Side-chain replacements in a minibinder against the mannitol-specific phosphotransferase enzyme IIA component

The site on this target, the mannitol-specific phosphotransferase enzyme IIA component, mixes nonpolar side chains and exposed loop backbone with charges of both signs. A binder must cover the nonpolar surface while finding partners for any polar groups it takes out of water. All structures and outcomes here are computed, and none rests on a binding measurement.

Target sequence: MSMLTTDKVIMNATAQDKYEAIRMAGQILKDAGHITADYIDKMMEREEIVSTYVGNGLAIPHGTKESKSAILSTGISVIQFPQGVDFGEEKAYMVIGIAAQGGEHMEILTSIAVICAEEENMEALRQAKTAEEVITILESEMEL

Starting 74-residue binder: PPDIEDYFFLAIKFVISIFRRNRNKSRDEFEAMFDAIRSSSNSPDDSIEYLLDRLKKVLDPEEYEELKRFLSQF

A model of the two together, with the target as the first chain:
Amino acid sequence: MSMLTTDKVIMNATAQDKYEAIRMAGQILKDAGHITADYIDKMMEREEIVSTYVGNGLAIPHGTKESKSAILSTGISVIQFPQGVDFGEEKAYMVIGIAAQGGEHMEILTSIAVICAEEENMEALRQAKTAEEVITILESEMEL
Amino acid sequence: PPDIEDYFFLAIKFVISIFRRNRNKSRDEFEAMFDAIRSSSNSPDDSIEYLLDRLKKVLDPEEYEELKRFLSQF
């Protein structure tokens, strides 16, 4: 839960396409010291394999399996896009970038997906006015 | 081409799609589906076969066949 702080959340963002959104999510992780720049390229590469859009207005960009060496520490980034970003079939209104070391990767992905499968949680995230509200919602549901 | 972690991701996406369209299922049923995925990824023998075996126990037969068709596209 300490992997998410207000400096890793952007509220009320816009992006012209999904690649800009993914780059923004990766840049937050890099600026916070979680990844090297190479990981951002791997996040782009991963999106091309199978889109990281999971449904319910959520995308969870992350790097390829081979990019684990570009992860310096575990962290997530969160971006709220009130107008949405086209991820293909549907728009994403929340983009959560993920860098995870060791075996934490699938646990983190699954925990975020469970939270966002609930429409009430996605609505609360979309209606949030501050980074602190976003963190509160996510941390309250990620009690692993 | 997708690796095993990409298939675990696809399984998560599939479960979310069931949750969105299948209002008859309980929250406990959906939690069991996510737990099956999570436990498969933590296994030393993390494979598509183990994933499918665990999901078969929590999906009904039509959902399980749909999952297999979904994964076969990739």

Each variant is compared with the parent, the best design up to that point. Replacements are always in the binder and come in pairs, which limits what can be assigned to either one.

(1) In p.Leu10Phe + p.Arg38Val, the original Leu10 (helix 1) rests on target Val50, and Arg38 (helix 2) lies against target Thr110 and ion-pairs with Glu107. The pair is expected to weaken the complex. Phe10 reaches no new partner, and Val38 keeps the nonpolar contacts without the salt bridge. Either added bulk or lost charge could be responsible.

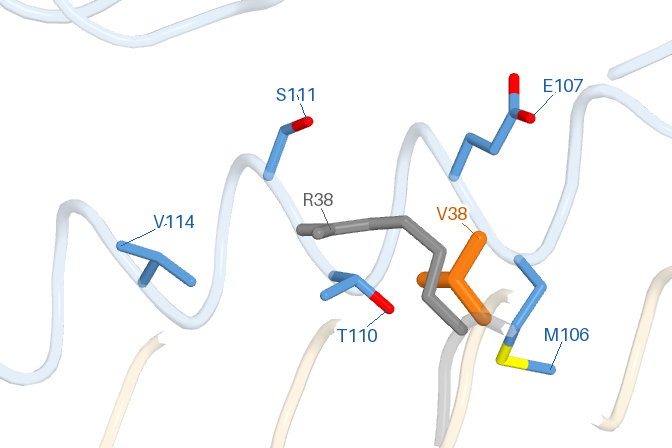
p.Arg38Val near target Glu107 and Thr110, with the old side chain gray, the new one orange and target residues blue. The close-ups each come from a single predicted structure, whose polar contacts are dashed; the text counts only contacts that most of the models share.

(2) Variant p.Ile12Tyr + p.Phe74Ser alters a helix 1 contact with target Thr110 and the C-terminal contact with target Val50. Predicted binding worsens. Tyr12 reaches target Met106 and Ala113 and hydrogen-bonds to Thr110, but binder Phe34 and Arg38 lose their packing on Thr110, suggesting crowding. Ser74 gives up Val50.

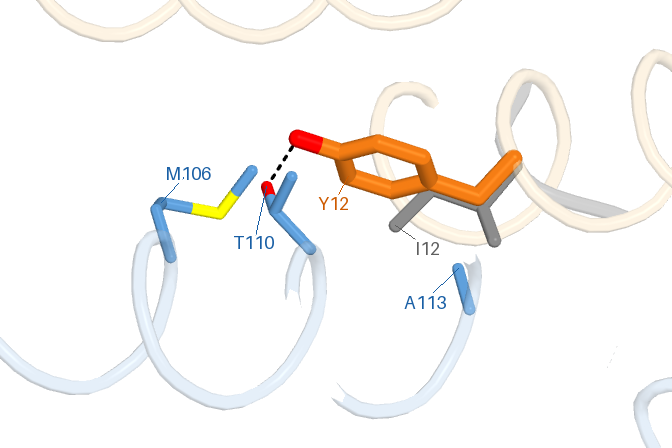
p.Ile12Tyr with target Met106, Thr110 and Ala113.

(3) Variant p.Pro2Phe + p.Glu5Ser replaces an N-terminal proline touching target Ile49 and a helix 1 glutamate paired with target Lys68. It is modelled as a weaker binder than the parent. Phe2 covers both Ile49 and Val50, while Ser5 has no stable partner. The extra nonpolar contact may not repay the lost ion pair.

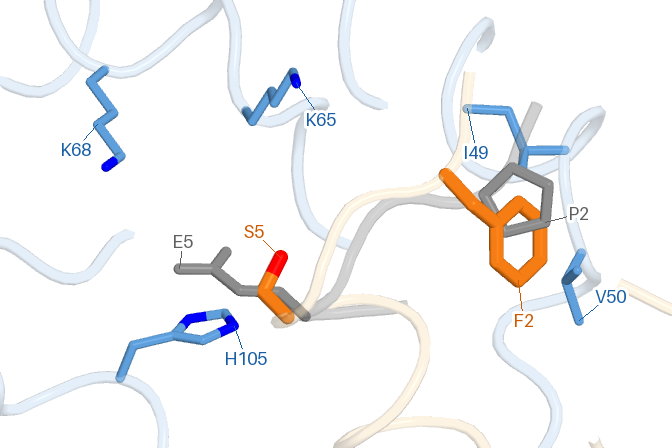
p.Pro2Phe + p.Glu5Ser near target Ile49, Val50 and Lys68.

(4) Variant p.Asp6Arg + p.Lys13Thr changes helix 1, where Asp6 pairs with target Arg46, and Lys13 lies on target Val54 and hydrogen-bonds to the Tyr53 backbone. The complex is expected to weaken greatly. No reliable binding mode emerges, so new contacts cannot be described. Arg6 would plausibly repel Arg46, and threonine is probably too short to reach the backbone.

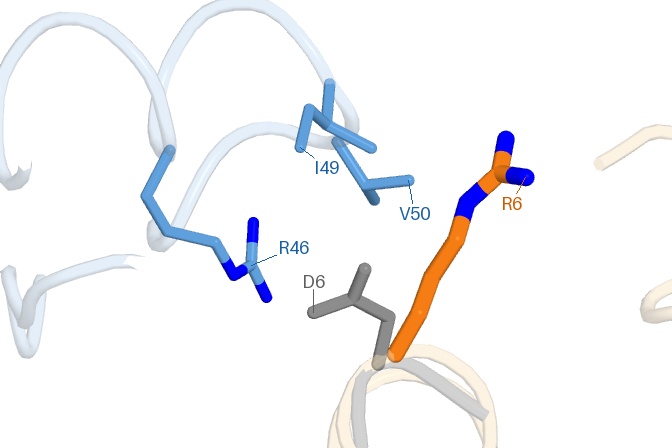
p.Asp6Arg, laid onto the parent's pose, near target Arg46, Ile49 and Val50.

(5) Variant p.Arg20Tyr + p.Arg38Gln removes two arginines: Arg20 (helix 1) hydrogen-bonds to target Asn56 and pairs with Glu90, while Arg38 pairs with target Glu107. Computed binding worsens. Tyr20 and Gln38 merely lie against Asn56 and Glu107, respectively. Less positive charge facing these acids is a likely cause.

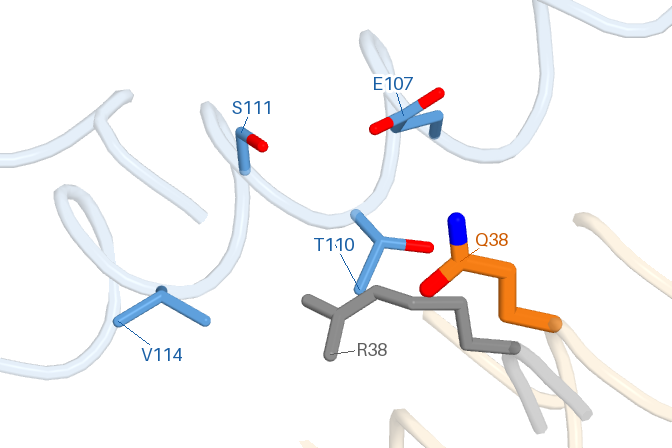
p.Arg38Gln near target Glu107 and Thr110.

(6) In p.Asp3Glu + p.Arg27Ala, the original Asp3 (N-terminal loop) touches target Lys65 close to the like-charged Glu66, and Arg27 (helix 2) pairs with target Glu118. The variant is a weaker predicted binder. Glu3 only grazes Lys65, and Ala27 has no lasting contact, so both positions appear to give something up.

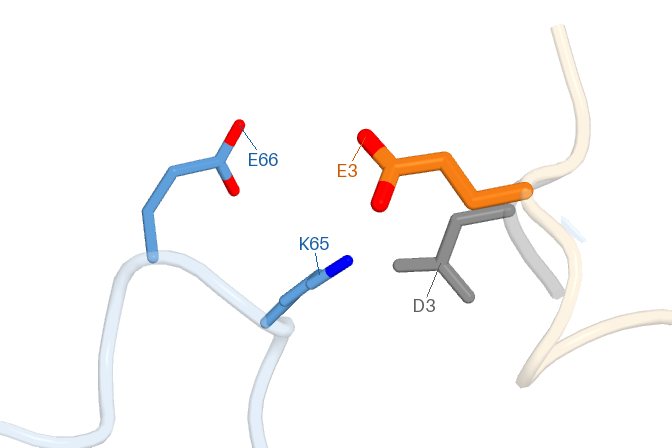
p.Asp3Glu beside target Lys65 and Glu66.

(7) Variant p.Ile16Val + p.Glu29Asp shortens a helix 1 residue lying on target Val54 and Ala113, and a helix 2 residue away from the interface. The pair is expected to strengthen the complex. Val16 keeps Val54, binder Ile12 gains target Leu109, and binder Phe34 gains Ala113; Asp29 still has no partner. The smaller valine may let its neighbours settle closer. This variant becomes the parent.

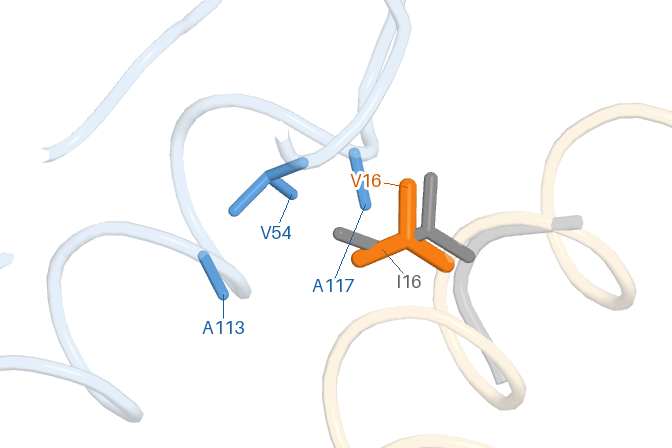
p.Ile16Val with target Val54, Ala113 and Ala117.

(8) Variant p.Phe9Ser + p.Phe34Tyr changes two rings: Phe9 (helix 1) nestles among target Thr52, Val54, Ile60 and His62, and Phe34 (helix 2) covers target Ala113 and Val114. Predicted binding worsens sharply. Ser9 hydrogen-bonds to target Arg46 but vacates the pocket, and binder Arg20 loses its hydrogen bond to target Asn56. Since Tyr34 keeps its partners, the empty pocket is the likelier cause.

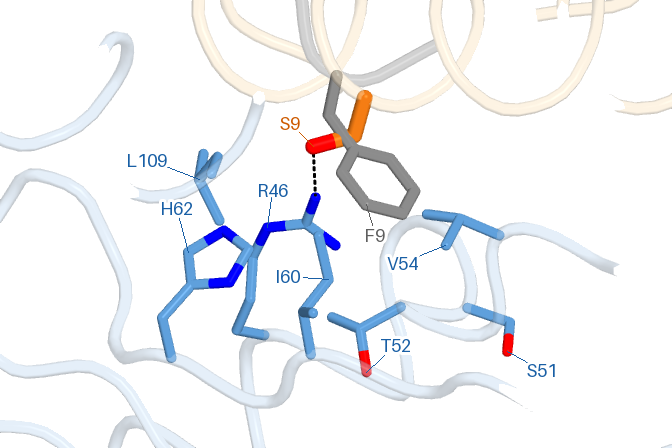
p.Phe9Ser among target Arg46, Thr52, Val54, Ile60 and His62.

(9) In p.Phe19Tyr + p.Phe34Met, the original Phe19 (helix 1) lies on target Ala117 and Glu118, and Phe34 on Ala113 and Val114. The variant is modelled as a stronger binder. Tyr19 adds a hydrogen bond to Glu118, Met34 spans target Thr110 and Val114, and binder Phe30 now meets Val114 and Ala117. Both the hydroxyl and methionine's flexibility may help. The pair is carried forward.

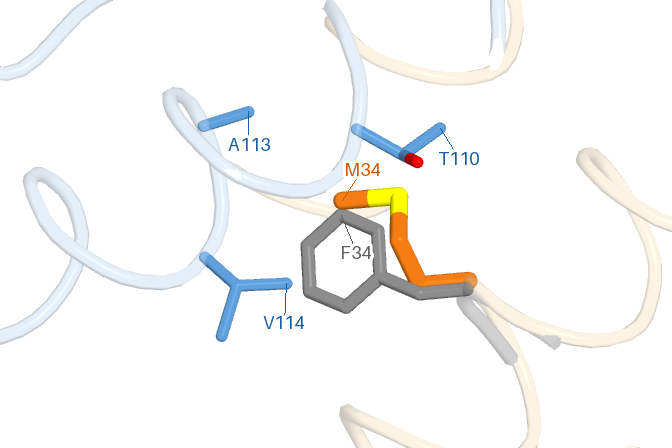
p.Phe34Met with target Thr110, Ala113 and Val114.

(10) Variant p.Asp35Ser + p.Arg38Lys alters helix 2, where Asp35 has no stable partner and Arg38 now hydrogen-bonds to target Thr110 besides pairing with Glu107. The complex is expected to stay about as strong. Ser35 remains unengaged, and Lys38 keeps the salt bridge without the hydrogen bond, which therefore seems dispensable. The parent is retained.

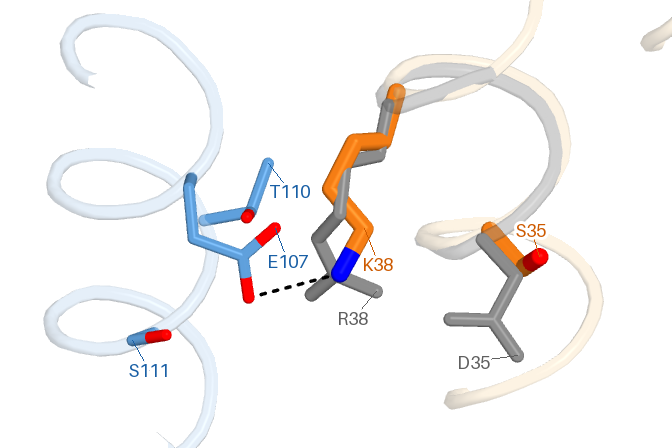
p.Asp35Ser + p.Arg38Lys near target Glu107 and Thr110.

(11) Variant p.Phe9Gly + p.Arg27Asn removes the pocket-filling ring and an arginine now paired with target Glu118 and Glu141. Computed binding falls steeply. Gly9 holds nothing, Asn27 scarcely reaches Glu118, and binder Lys13, Val16 and Phe74 lose contacts with the target's Val50–Val54 loop. This suggests that Phe9 seats the whole helix, although glycine's helix-destabilizing tendency and the lost salt bridges may contribute.

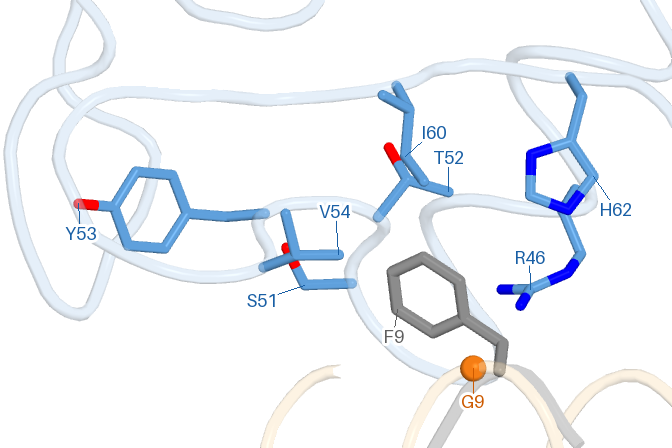
p.Phe9Gly near target Thr52, Val54, Ile60 and His62.

(12) Variant p.Phe9Tyr + p.Arg38Asn adds a hydroxyl to the pocket ring and replaces the partner of target Glu107 and Thr110. It is a weaker predicted binder. Tyr9 still fills the pocket and hydrogen-bonds to the backbone of target Ser51, Thr52 and Tyr53, while Asn38 only touches Glu107. The new bonds may not repay desolvating the hydroxyl, or the cost may lie at position 38.

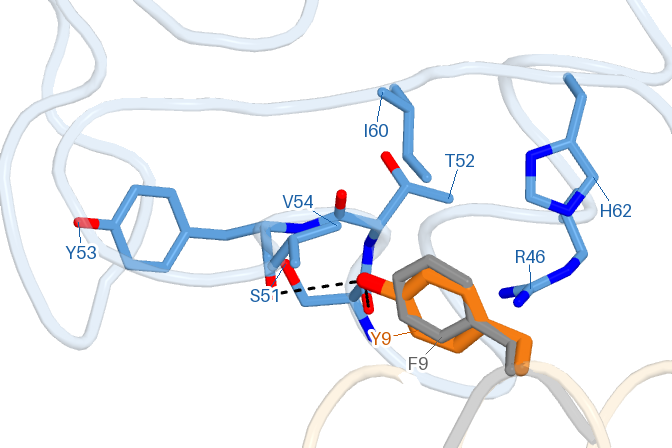
p.Phe9Tyr with target Ser51, Thr52, Tyr53, Val54, Ile60 and His62.

(13) Variant p.Asp3Ser + p.Arg38Tyr neutralizes the acid near target Lys65 and Glu66 and the base paired with target Glu107. Little change in the complex is expected. Ser3 hardly meets Lys65, and Tyr38 lies across target Met106 and Glu107. Ring packing, or relief of repulsion from Glu66, may offset the lost salt bridge. The parent stays.

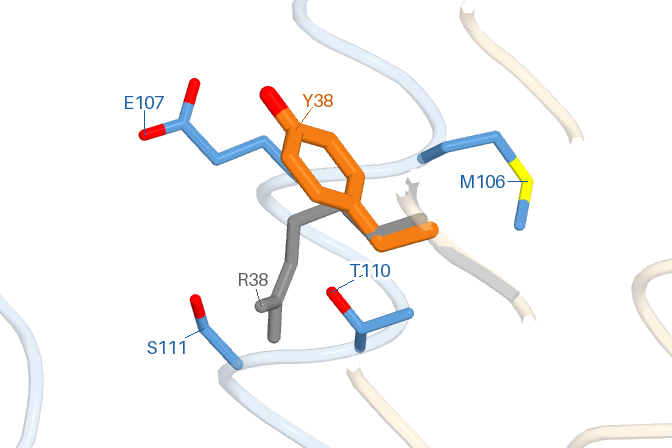
p.Arg38Tyr with target Met106, Glu107 and Thr110.

(14) Variant p.Asp6Glu + p.Phe8Leu changes the helix 1 partners of target Arg46 and Met106. Predicted binding holds steady. Glu6 keeps the salt bridge and reaches target Ile49, and Leu8 still touches Met106, although binder Glu5 loses target Lys68. Conserving charge and nonpolar character apparently suffices, but the pair is not adopted.

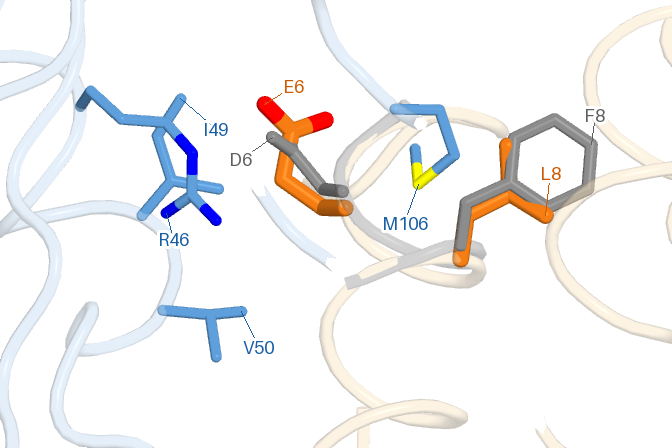
p.Asp6Glu + p.Phe8Leu with target Arg46, Ile49 and Met106.

(15) Variant p.Asp3Glu + p.Glu31Phe alters the contact with target Lys65 and a helix 2 residue that just brushes target Val114. It is modelled as a weaker binder. Phe31 settles on Val114, but Glu3 only skims Lys65 and binder Asp6 loses packing against target Arg46. Both variants containing Glu3 fare worse, perhaps because it keeps a charge near target Glu66 while loosening the Lys65 contact.

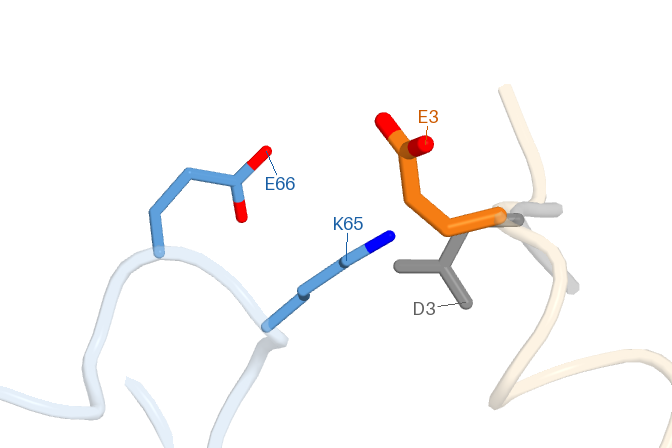
p.Asp3Glu near target Lys65 and Glu66.

(16) In p.Lys13Arg + p.Phe30Leu, the original Lys13 bonds to the target Tyr53 backbone and now pairs with Glu89, while Phe30 (helix 2) covers target Val114 and Ala117. A stronger complex is expected. Arg13 keeps both polar links and also lies against Tyr53 and Val54. Leu30 retains Val114, which binder Arg27 now reaches. Arginine's broad, flat end may suit the loop, and the smaller leucine may make room for Arg27. This variant becomes the parent.

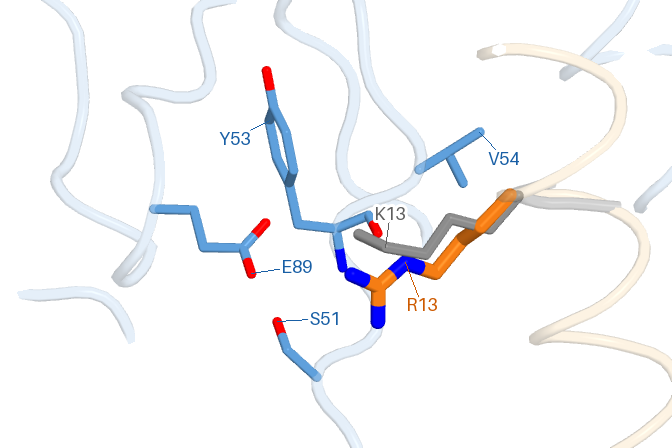
p.Lys13Arg with target Tyr53, Val54 and Glu89.

(17) In p.Glu5Leu + p.Arg20Trp, the original Glu5 touches target Lys65 and pairs with Lys68, while Arg20 bonds to target Asn56 and now pairs with Glu119. Computed binding worsens. Leu5 keeps only Lys65. Trp20 hydrogen-bonds to Asn56 and the target Ala117 backbone and gains packing, which apparently fails to compensate for the lost ion pairs.

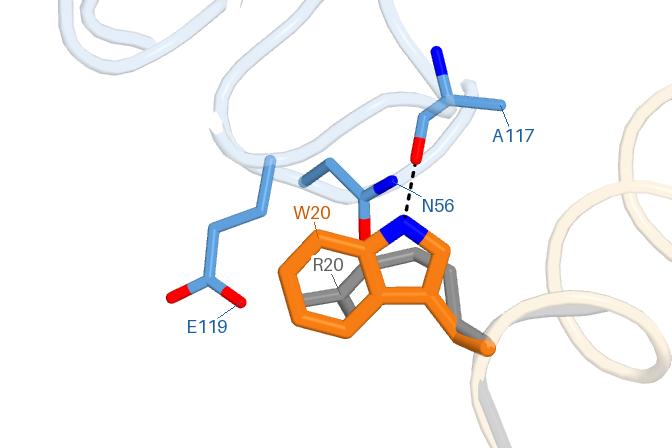
p.Arg20Trp with target Asn56, Ala117 and Glu119.

(18) Variant p.Asp6Asn + p.Glu31Pro replaces the partner of target Arg46 and the residue grazing target Val114. It is a weaker predicted binder. Asn6 offers Arg46 only a neutral hydrogen bond, Pro31 stays marginal, and binder Pro2, Tyr19 and Arg27 lose packing contacts. Both lost charge and proline's distortion of helix 2 are plausible causes.

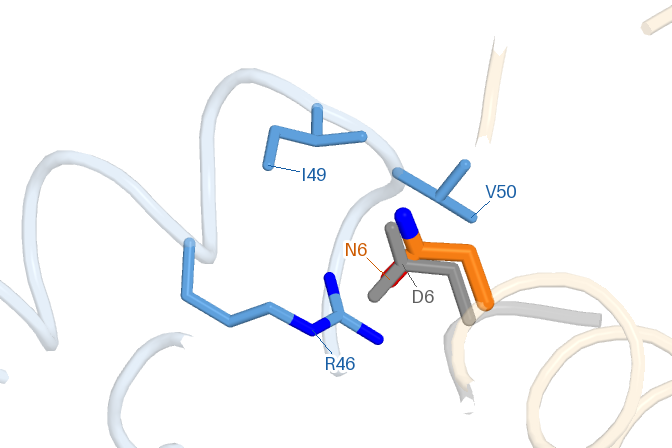
p.Asp6Asn near target Arg46, Ile49 and Val50.

(19) In p.Arg27His + p.Phe74Tyr, the original Arg27 touches target Val114 and pairs with Glu118 and Glu141, and Phe74 rests on target Val50. The complex is expected to be essentially unchanged. His27 hydrogen-bonds to Glu118, Tyr74 keeps Val50, and binder Arg13 loses its pairing with target Glu89. The contacts do not fully explain why losing these salt bridges costs so little. The parent is retained.

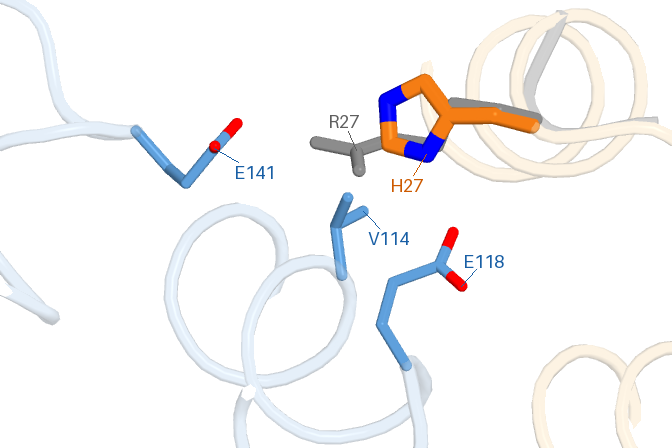
p.Arg27His with target Val114, Glu118 and Glu141.

The best design is variant 16, carrying p.Lys13Arg + p.Ile16Val + p.Phe19Tyr + p.Glu29Asp + p.Phe30Leu + p.Phe34Met. It is predicted to bind far better than the starting design, and its interface is modelled with confidence.

Final sequence: PPDIEDYFFLAIRFVVSIYRRNRNKSRDDLEAMMDAIRSSSNSPDDSIEYLLDRLKKVLDPEEYEELKRFLSQF

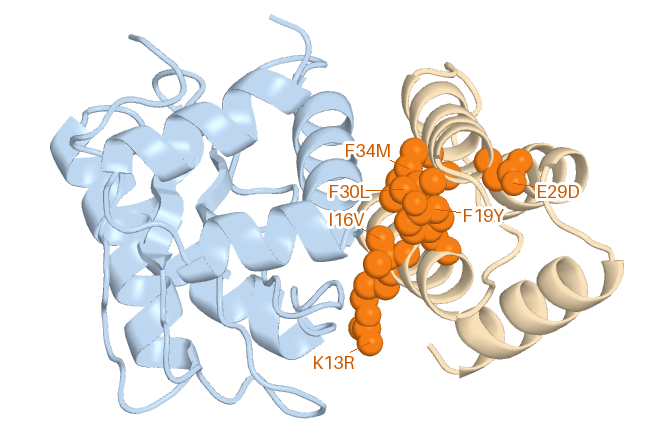
The final complex, with the target pale blue, the binder pale orange and side chains that differ from the start as orange spheres.

The predictions favor a binder anchored by Phe9 in the pocket formed by target Thr52, Val54, Ile60 and His62. Around it, they favor moderately sized nonpolar side chains at binder positions 12, 16, 30 and 34, covering target Val54 and the helix from Thr110 to Ala117. Arg13 suits the target's Tyr53 backbone and Glu89, and Tyr19 suits its Glu118.

At the rim, the models prefer acids at binder positions 5 and 6, facing target Lys68 and Arg46, and arginine at 20, beside target Asn56 and Glu119. Position 27 appears to need a hydrogen-bond donor that reaches Glu118, position 38 accepts a long base or tyrosine, and position 74 accepts either phenylalanine or tyrosine. Although no replacement is tested alone, the predictions argue against emptying the pocket, placing a positive charge opposite Arg46, lengthening Asp3, crowding position 12, putting proline in helix 2, or trading the charges at 5 and 20 for extra packing.